# A nanobody against a bacterial response regulator domain

The target was a bacterial response regulatory domain-containing protein. The site lay mainly on its helices and adjoining loops, where aliphatic side chains sat among glutamates and arginines.

Target sequence: MRRKKVLLVDDSHTVLMLHQMMMVERGYETLIARDGLEALARVEVEAPDLVVLDIHMPHLDGLQTCRALRERESTRHTPIILCSTRMEPASVQAGFDSGCTDYLTKPFAGSELAALLNRYLGSERGTRGD

Starting nanobody (VHH): EVQLVESGGGLVKPGGSLRLSCAASGFTFSSNALFWFRQAPGKEREFVSAIFASGSTHYADSVKGRFTISRDNAKNSLYLQMNSLRAEDTAVYYCVTYVFSGSDSSLYWGQGTLVTVSS

Predicted structure:
């Protein structure tokens, strides 16, 4: 089985390192981007199976990045998890209006992120079909 | 090895136009997204425009409708057509790209070309 590939997008080096360690520990391959512009460029070169996307970034924020990903055929249906420290209903609604698949409030445990990844990437691997 | 060389800057009056060019080498130009950033005196670098391998484009709100980004893959060249220039457009303009390797990337900046909008 090819390992599932997760694109991690955050402008904080420390957050990227932490999330990368969490995902690698759980058997995922990771790609990183430090802002929305880099993320959009990255997906054209190497398609991820899921995107973990921070909202607050310079130049192109996570809401703008999510909208742009949805406008592209290659990522139109890719699971996108938005991450934010904001829990207000209006902030969460803005995330879903941008086209995200789910919204995760920071800080979160590695197990919480892993549960979402399993949900959207299909931890079952199908019927092992054969 | 990656080189980005901007040209086309200069002095122009408000309301005028300029066309910037960026000659690129050392990477697969047609496969990479390309960007214009600018830095005004005393300010941080800010995003201006992007063009992606797919041909899709993005613009900062401050330049939307006045600036047009384009690329010529045959010439490995990136362009920025700047119309209706304003004093606040005065800045050094940079050509920028990411080159990806493994899980990470390398960010490359040109040396910049100065645009001065003044009467």
């Amino acid at each position: 089985m090819r390992r599932k590939k997760v694109l991690l997008v955050d402008d904080s080096h420390t957050v990227l390192m932490l999330h990368q360690m969490m995902m690698v520990e759980r058997g995922y391959e990771t790609l990183i981007a430090r802002d929305g512009l880099e993320a959009l460029a990255r997906v054209e070169v190497e398609a991820p199976d899921l995107v973990v996307l921070d909202i607050h970034m310079p130049h192109l924020d996570g809401l703008q990045t999510c909208r742009a990903l949805r406008e592209r055929e290659s990522t139109r249906h890719t699971p996108i998890i938005l991450c934010s420290t904001r829990m207000e209903p209006a902030s969460v609604q803005a995330g879903f209006d941008s086209g995200c698949t789910d919204y995760l409030t920071k800080p979160f445990a590695g197990s919480e992120l892993a549960a979402l990844l399993n949900r959207y990437l299909g931890s079952e691997r199908g019927t092992r079909g054969d | 090895e990656v080189q980005l060389v901007e040209s086309g800057g200069g002095l122009v009056k408000p309301g005028g136009s300029l066309r910037l060019s960026c000659a690129a080498s050392g990477f697969t130009f047609s496969s990479n997204a390309l960007f214009w950033f600018r830095q005004a005196p005393g300010k941080e670098r800010e995003f201006v425009s992007a063009i992606f391998a797919s041909g899709s484009t993005h613009y900062a709100d401050s330049v939307k409708g006045r600036f047009t980004i384009s690329r010529d893959n045959a010439k490995n060249s990136l362009y920025l057509q700047m119309n209706s220039l304003r004093a606040e457009d005065t800045a050094v303009y940079y050509c920028v790209t990411y080159v990806f390797s493994g899980s990470d990337s390398s960010l490359y900046w040109g040396q910049g070309t100065l645009v001065t909008v003044s009467s």

All structures and binding effects here were computed rather than measured, and may be mistaken. Each mutant was made from, and compared with, the template, meaning the best design up to that point. Numbering is sequential along each chain and follows no antibody scheme.

## CDR1 and CDR2 beside target Ala41 and Glu44

A33V, in CDR1, was predicted to impair binding. Alanine had touched target Ala41, and valine reached Glu44 as well. The pose shifted, moving the binder's framework Phe47 from target Leu37 and His59 to Leu60, so the extra bulk may have been awkward in this template.

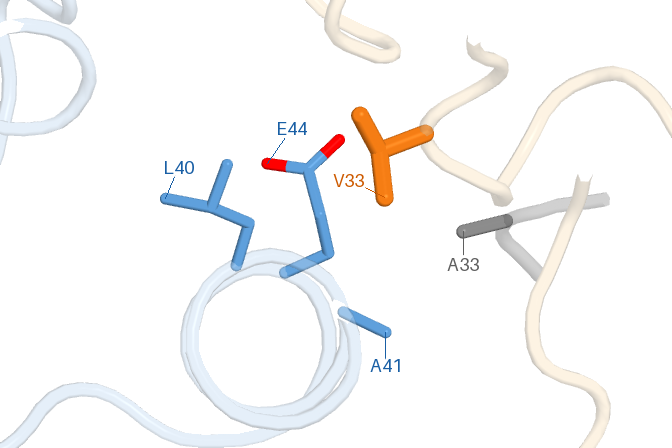
A33V near target Leu40, Ala41 and Glu44, with the old side chain gray, the new one orange and target residues blue. In every panel, a dashed line is a polar contact in that particular model; only those that persist from model to model count as bonds in the text.

F52Y in CDR2 with S105A in CDR3 was computed to be strongly unfavorable. Binder Phe52 had rested against target Leu40, Ala41 and Glu44, whereas tyrosine met Glu44 and Arg72. Binder Ala105 lacked serine's hydrogen bond to target Glu38. Either the lost nonpolar contact or the lost bond could have been responsible.

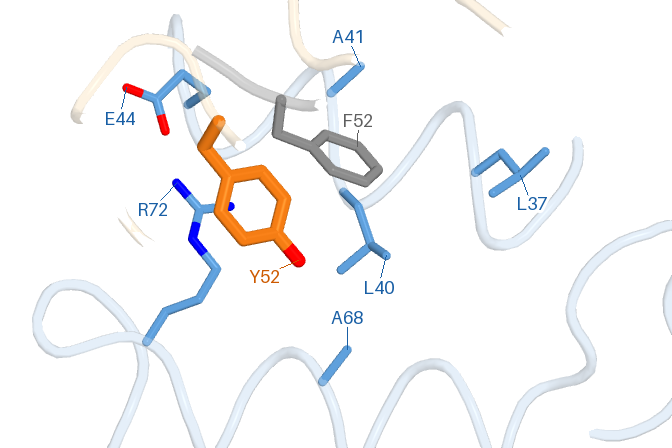
F52Y with target Leu40, Ala41, Glu44 and Arg72.

## CDR3 around target Arg42

The CDR3 substitutions F100Y and G102Y made the nanobody much less likely to bind, by the model. Binder Phe100 had contacted target Glu38, Ala41, Arg42 and Val45, and the glycine backbone had hydrogen-bonded to Arg42. The mutant could not be placed reliably, so crowding by the tyrosines remained only a guess.

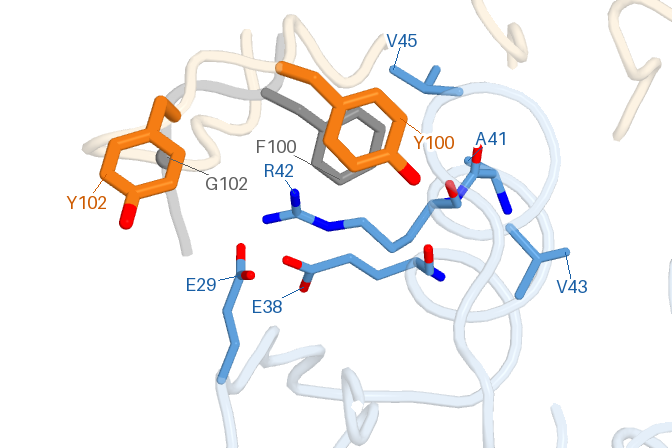
F100Y and G102Y laid onto the template's pose, near target Glu38, Ala41, Arg42 and Val45.

D104Y, also in CDR3, left the modelled interaction about the same. Aspartate's salt bridge to target Arg34 and contact with Ile32 disappeared, while the backbone hydrogen bond to target Arg42 survived. The salt bridge apparently added little, and the template was retained.

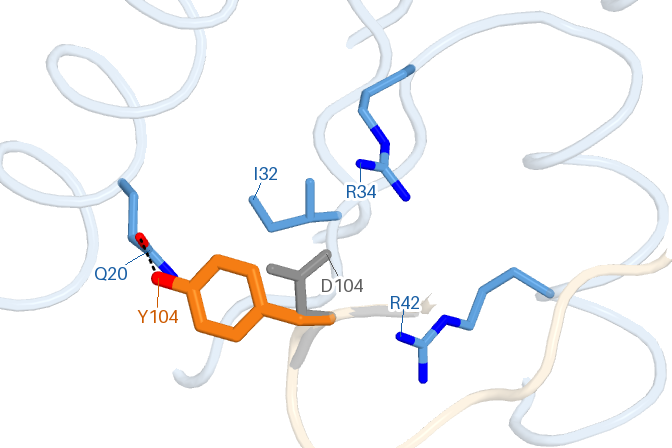
D104Y with target Gln20, Ile32, Arg34 and Arg42.

## CDR2 position 53 and the CDR3 loop

With A53P in CDR2 and S106D in CDR3, the modelled interaction got weaker. Proline, which has no amide hydrogen, touched target Glu44 but lost alanine's backbone hydrogen bond to it. Binder position 106 had no consistent contact before or after, and binder Asp104 left target Ile32. The missing bond was a plausible cause, though not an isolated one.

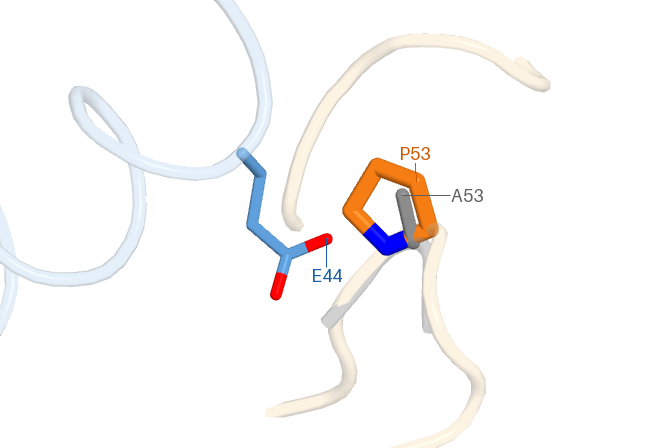
A53P beside target Glu44.

A53I with G102I was computed to be roughly neutral and was not kept. Both isoleucines preserved their backbone hydrogen bonds, and Ile53 added contact with target Glu44. Binder Ser101 gained a backbone bond to target Arg42, while binder Ser103 lost its bonds to target Ile32 and Arg42. Gains and losses may have cancelled.

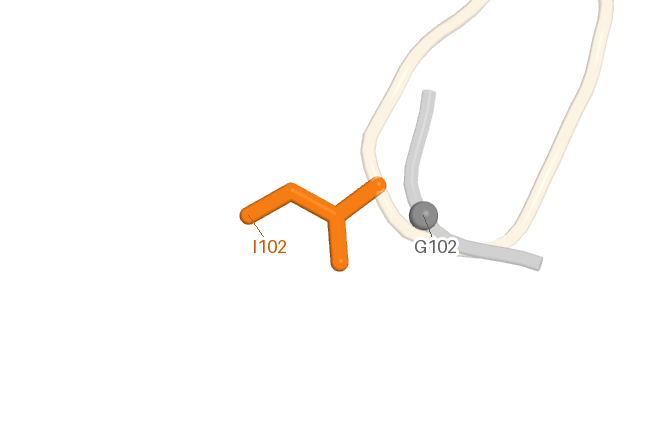
G102I, with no target residue near enough to draw.

A53V was predicted to improve binding. Valine kept the backbone hydrogen bond to target Glu44 and also nestled against that residue. A small branched side chain probably added packing while sparing the bond. This mutant became the template.

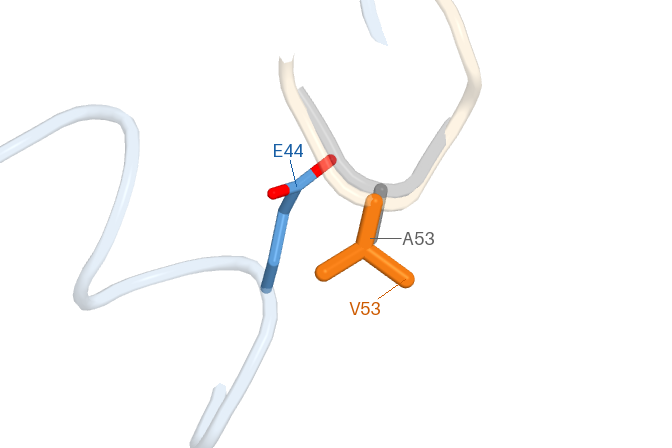
A53V beside target Glu44.

## Binder positions 33, 58 and 100 across the helical face

H58F in CDR2 with F100I in CDR3 made little difference to predicted binding, so the template stood. Binder His58 had only grazed target Leu40 and Ala68, whereas phenylalanine lay against Arg67 and Ala68. Binder Ile100 held target Ala41, Arg42 and Val45 but gave up Glu38, and the pose shifted.

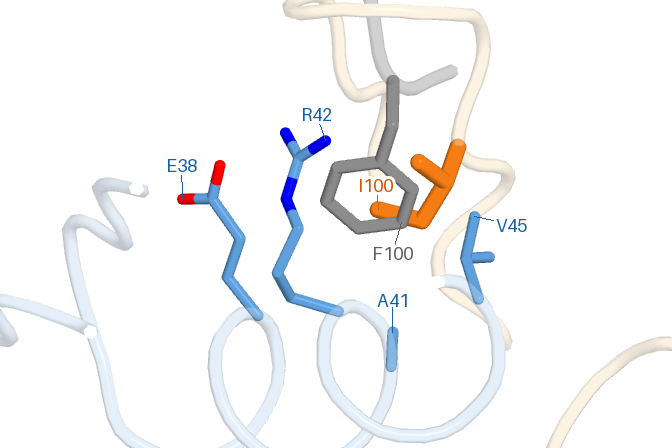
F100I with target Glu38, Ala41, Arg42 and Val45.

H58F alone was about as likely to bind as the template, by the model, and was not adopted. The ring settled among target Leu40, Leu60 and Ala68. These nonpolar neighbors suited phenylalanine chemically, but the added contact brought no evident benefit.

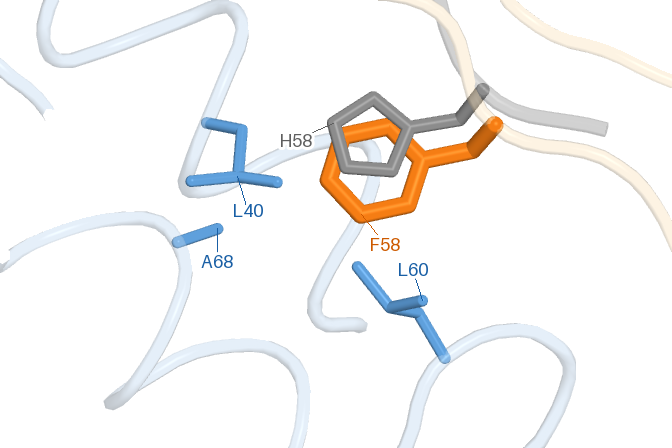
H58F with target Leu40, Leu60 and Ala68.

F100I alone was computed to be unfavorable. The smaller side chain again lost target Glu38, and as the pose shifted, binder Ala33 parted from target Ala41. Binder Phe35 gained target Leu40, and binder Phe47 moved to target Leu60. The shift may have left a gap beside position 33. H58F had apparently offset the cost in the earlier pair.

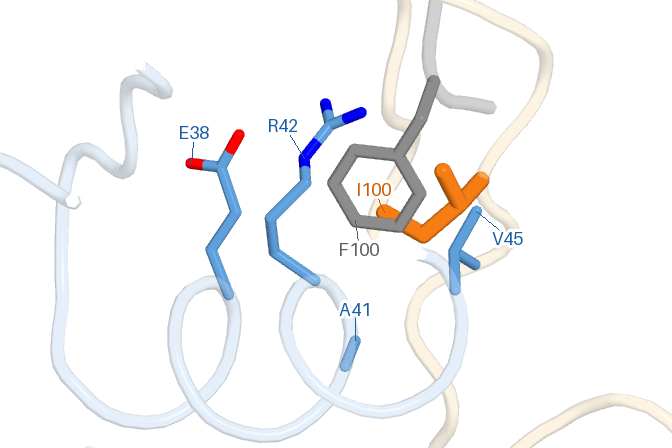
F100I as a single substitution, with target Glu38, Ala41, Arg42 and Val45.

When A33V and F100I were combined, the modelled interaction got stronger. The pose shifted again, with the same changes at binder Phe35 and Phe47, but now Val33 reached target Ala41 and Glu44. Binder Phe52 traded target Ala41 for Ala68. Each substitution had been unfavorable separately, although A33V was tried before Val53 was present. Valine plausibly filled the space that alanine left in the shifted pose. Both substitutions entered the template.

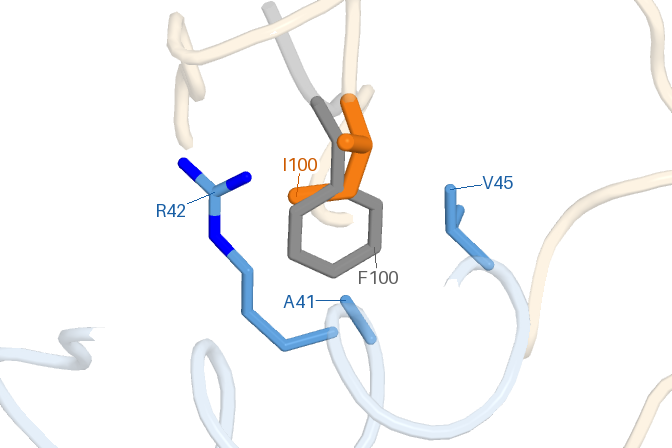
F100I with target Ala41, Arg42 and Val45, the old binder laid onto the new pose.

## The aromatic contacts and the loops around them

V33I in CDR1 with F52G in CDR2 was predicted to impair binding severely. Isoleucine added target Leu40 to valine's contacts. Binder Phe52, however, had spanned target Leu40, Glu44, Ala68 and Arg72, and glycine scarcely reached Glu44. Removing the ring seemed the likelier cause, though neither change was tested alone.

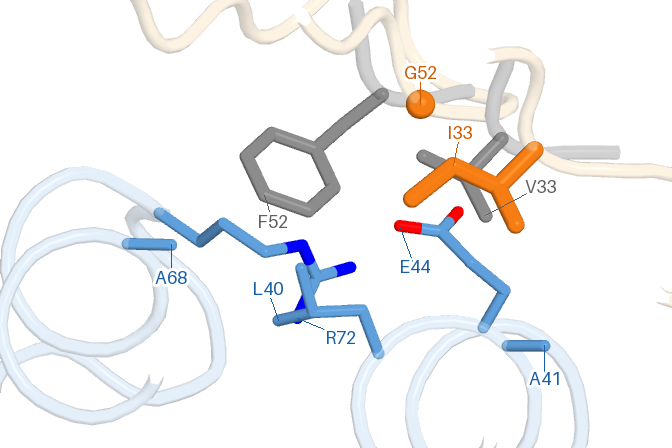
V33I and F52G with target Leu40, Ala41, Glu44, Ala68 and Arg72.

By the model, the CDR3 mutant G102Y was less likely to bind. Glycine's backbone hydrogen bond to target Arg42 was lost, and tyrosine found no lasting contact. Binder Tyr98 also switched its hydrogen bond from target Asp35 to Glu38. Since isoleucine at 102 had kept the Arg42 bond in an earlier template, the trouble may have been the large ring rather than a strict need for glycine.

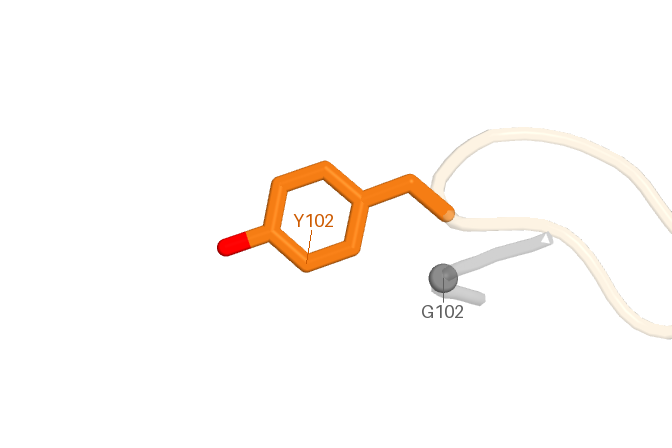
G102Y, with no target residue close enough to show.

F35L in CDR1 with S56K in CDR2 made the modelled interaction much weaker. Leucine kept target Leu37 but lost Leu40. Serine had only brushed the target, whereas lysine hydrogen-bonded to the backbone of target Glu71 and leaned on Arg72. The pose shifted, returning binder Phe47 to target Leu37 and His59. The ring at 35 may have supported the template's pose, but a cost from lysine could not be excluded.

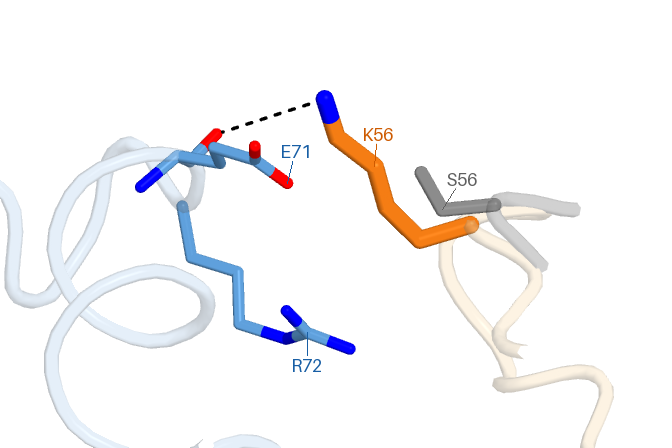
S56K with target Glu71 and Arg72, the old binder laid onto the new pose.

H58F in CDR2 with Y98V in CDR3 was computed to be favorable. In this template, histidine had touched target Arg67, Ala68 and Glu71 and hydrogen-bonded to Glu71. Phenylalanine lost that bond, kept the contacts and added target Gln64. Binder Val98 retained target Leu37, Glu38 and Ala41 but gave up tyrosine's contact and hydrogen bond with Asp35. Nonpolar fit may have mattered more than these bonds, although neither substitution could be credited alone. Both were carried forward.

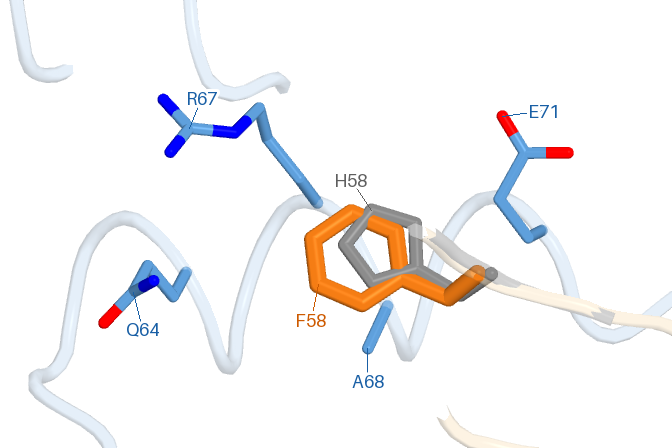
H58F with target Gln64, Arg67, Ala68 and Glu71.

S103D, in CDR3, left predicted binding essentially unchanged and was not kept. Serine and aspartate both hydrogen-bonded to target Arg42 through the backbone, and the new charge formed no salt bridge, which may explain the indifference.

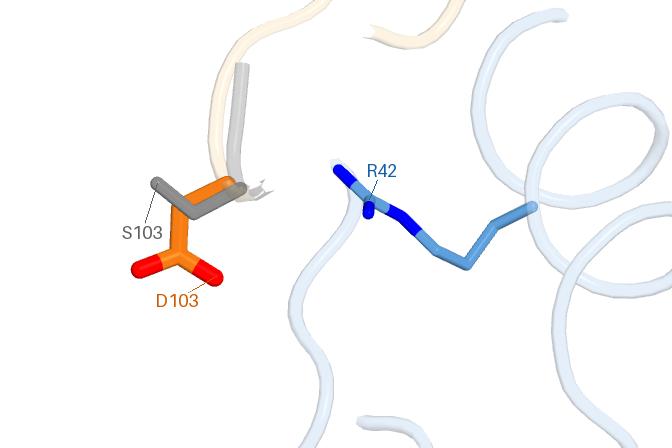
S103D beside target Arg42.

## The whole interface

The best design carried A33V, A53V, H58F, Y98V and F100I. By the model, it was far more likely to bind than the starting nanobody, and its interface was predicted with confidence.

Final sequence: EVQLVESGGGLVKPGGSLRLSCAASGFTFSSNVLFWFRQAPGKEREFVSAIFVSGSTFYADSVKGRFTISRDNAKNSLYLQMNSLRAEDTAVYYCVTVVISGSDSSLYWGQGTLVTVSS

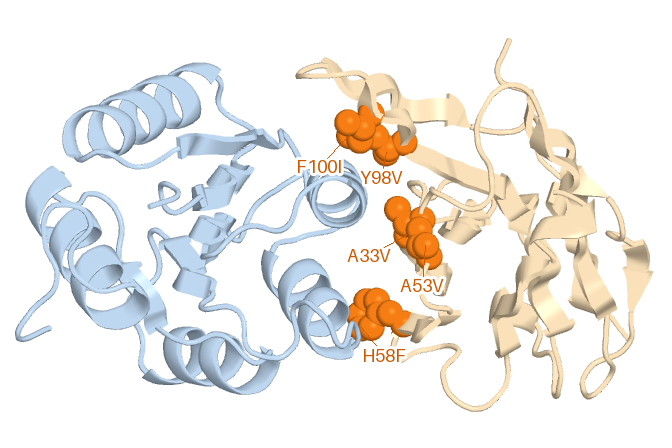
The final complex, with the target pale blue, the binder pale orange and side chains that differ from the start as orange spheres.

The predictions favored a largely nonpolar binder surface across the target's helices. Phenylalanines carried much of it: Phe35 on target Leu37 and Leu40, Phe52 between target Leu40 and Arg72, and Phe58 along the target helix from Gln64 to Glu71. Framework Phe37 and Phe47, which were never varied, covered target Leu37, His59 and Leu60.

Branched aliphatic side chains were favored at binder positions 33, 53, 98 and 100, facing the target helix from Leu37 to Val45. Val53 helped on its own, whereas Val33 and Ile100 helped only together, and Val98 was tested only alongside Phe58.

The favored designs also kept backbone hydrogen bonds from binder position 53 to target Glu44, and from binder positions 102 and 103 to target Arg42. Negative charge at 103 or 104 made little difference. The predictions argued against tyrosine at 102 and, on the evidence of paired substitutions only, against proline at 53, leucine at 35, and glycine or tyrosine in place of Phe52.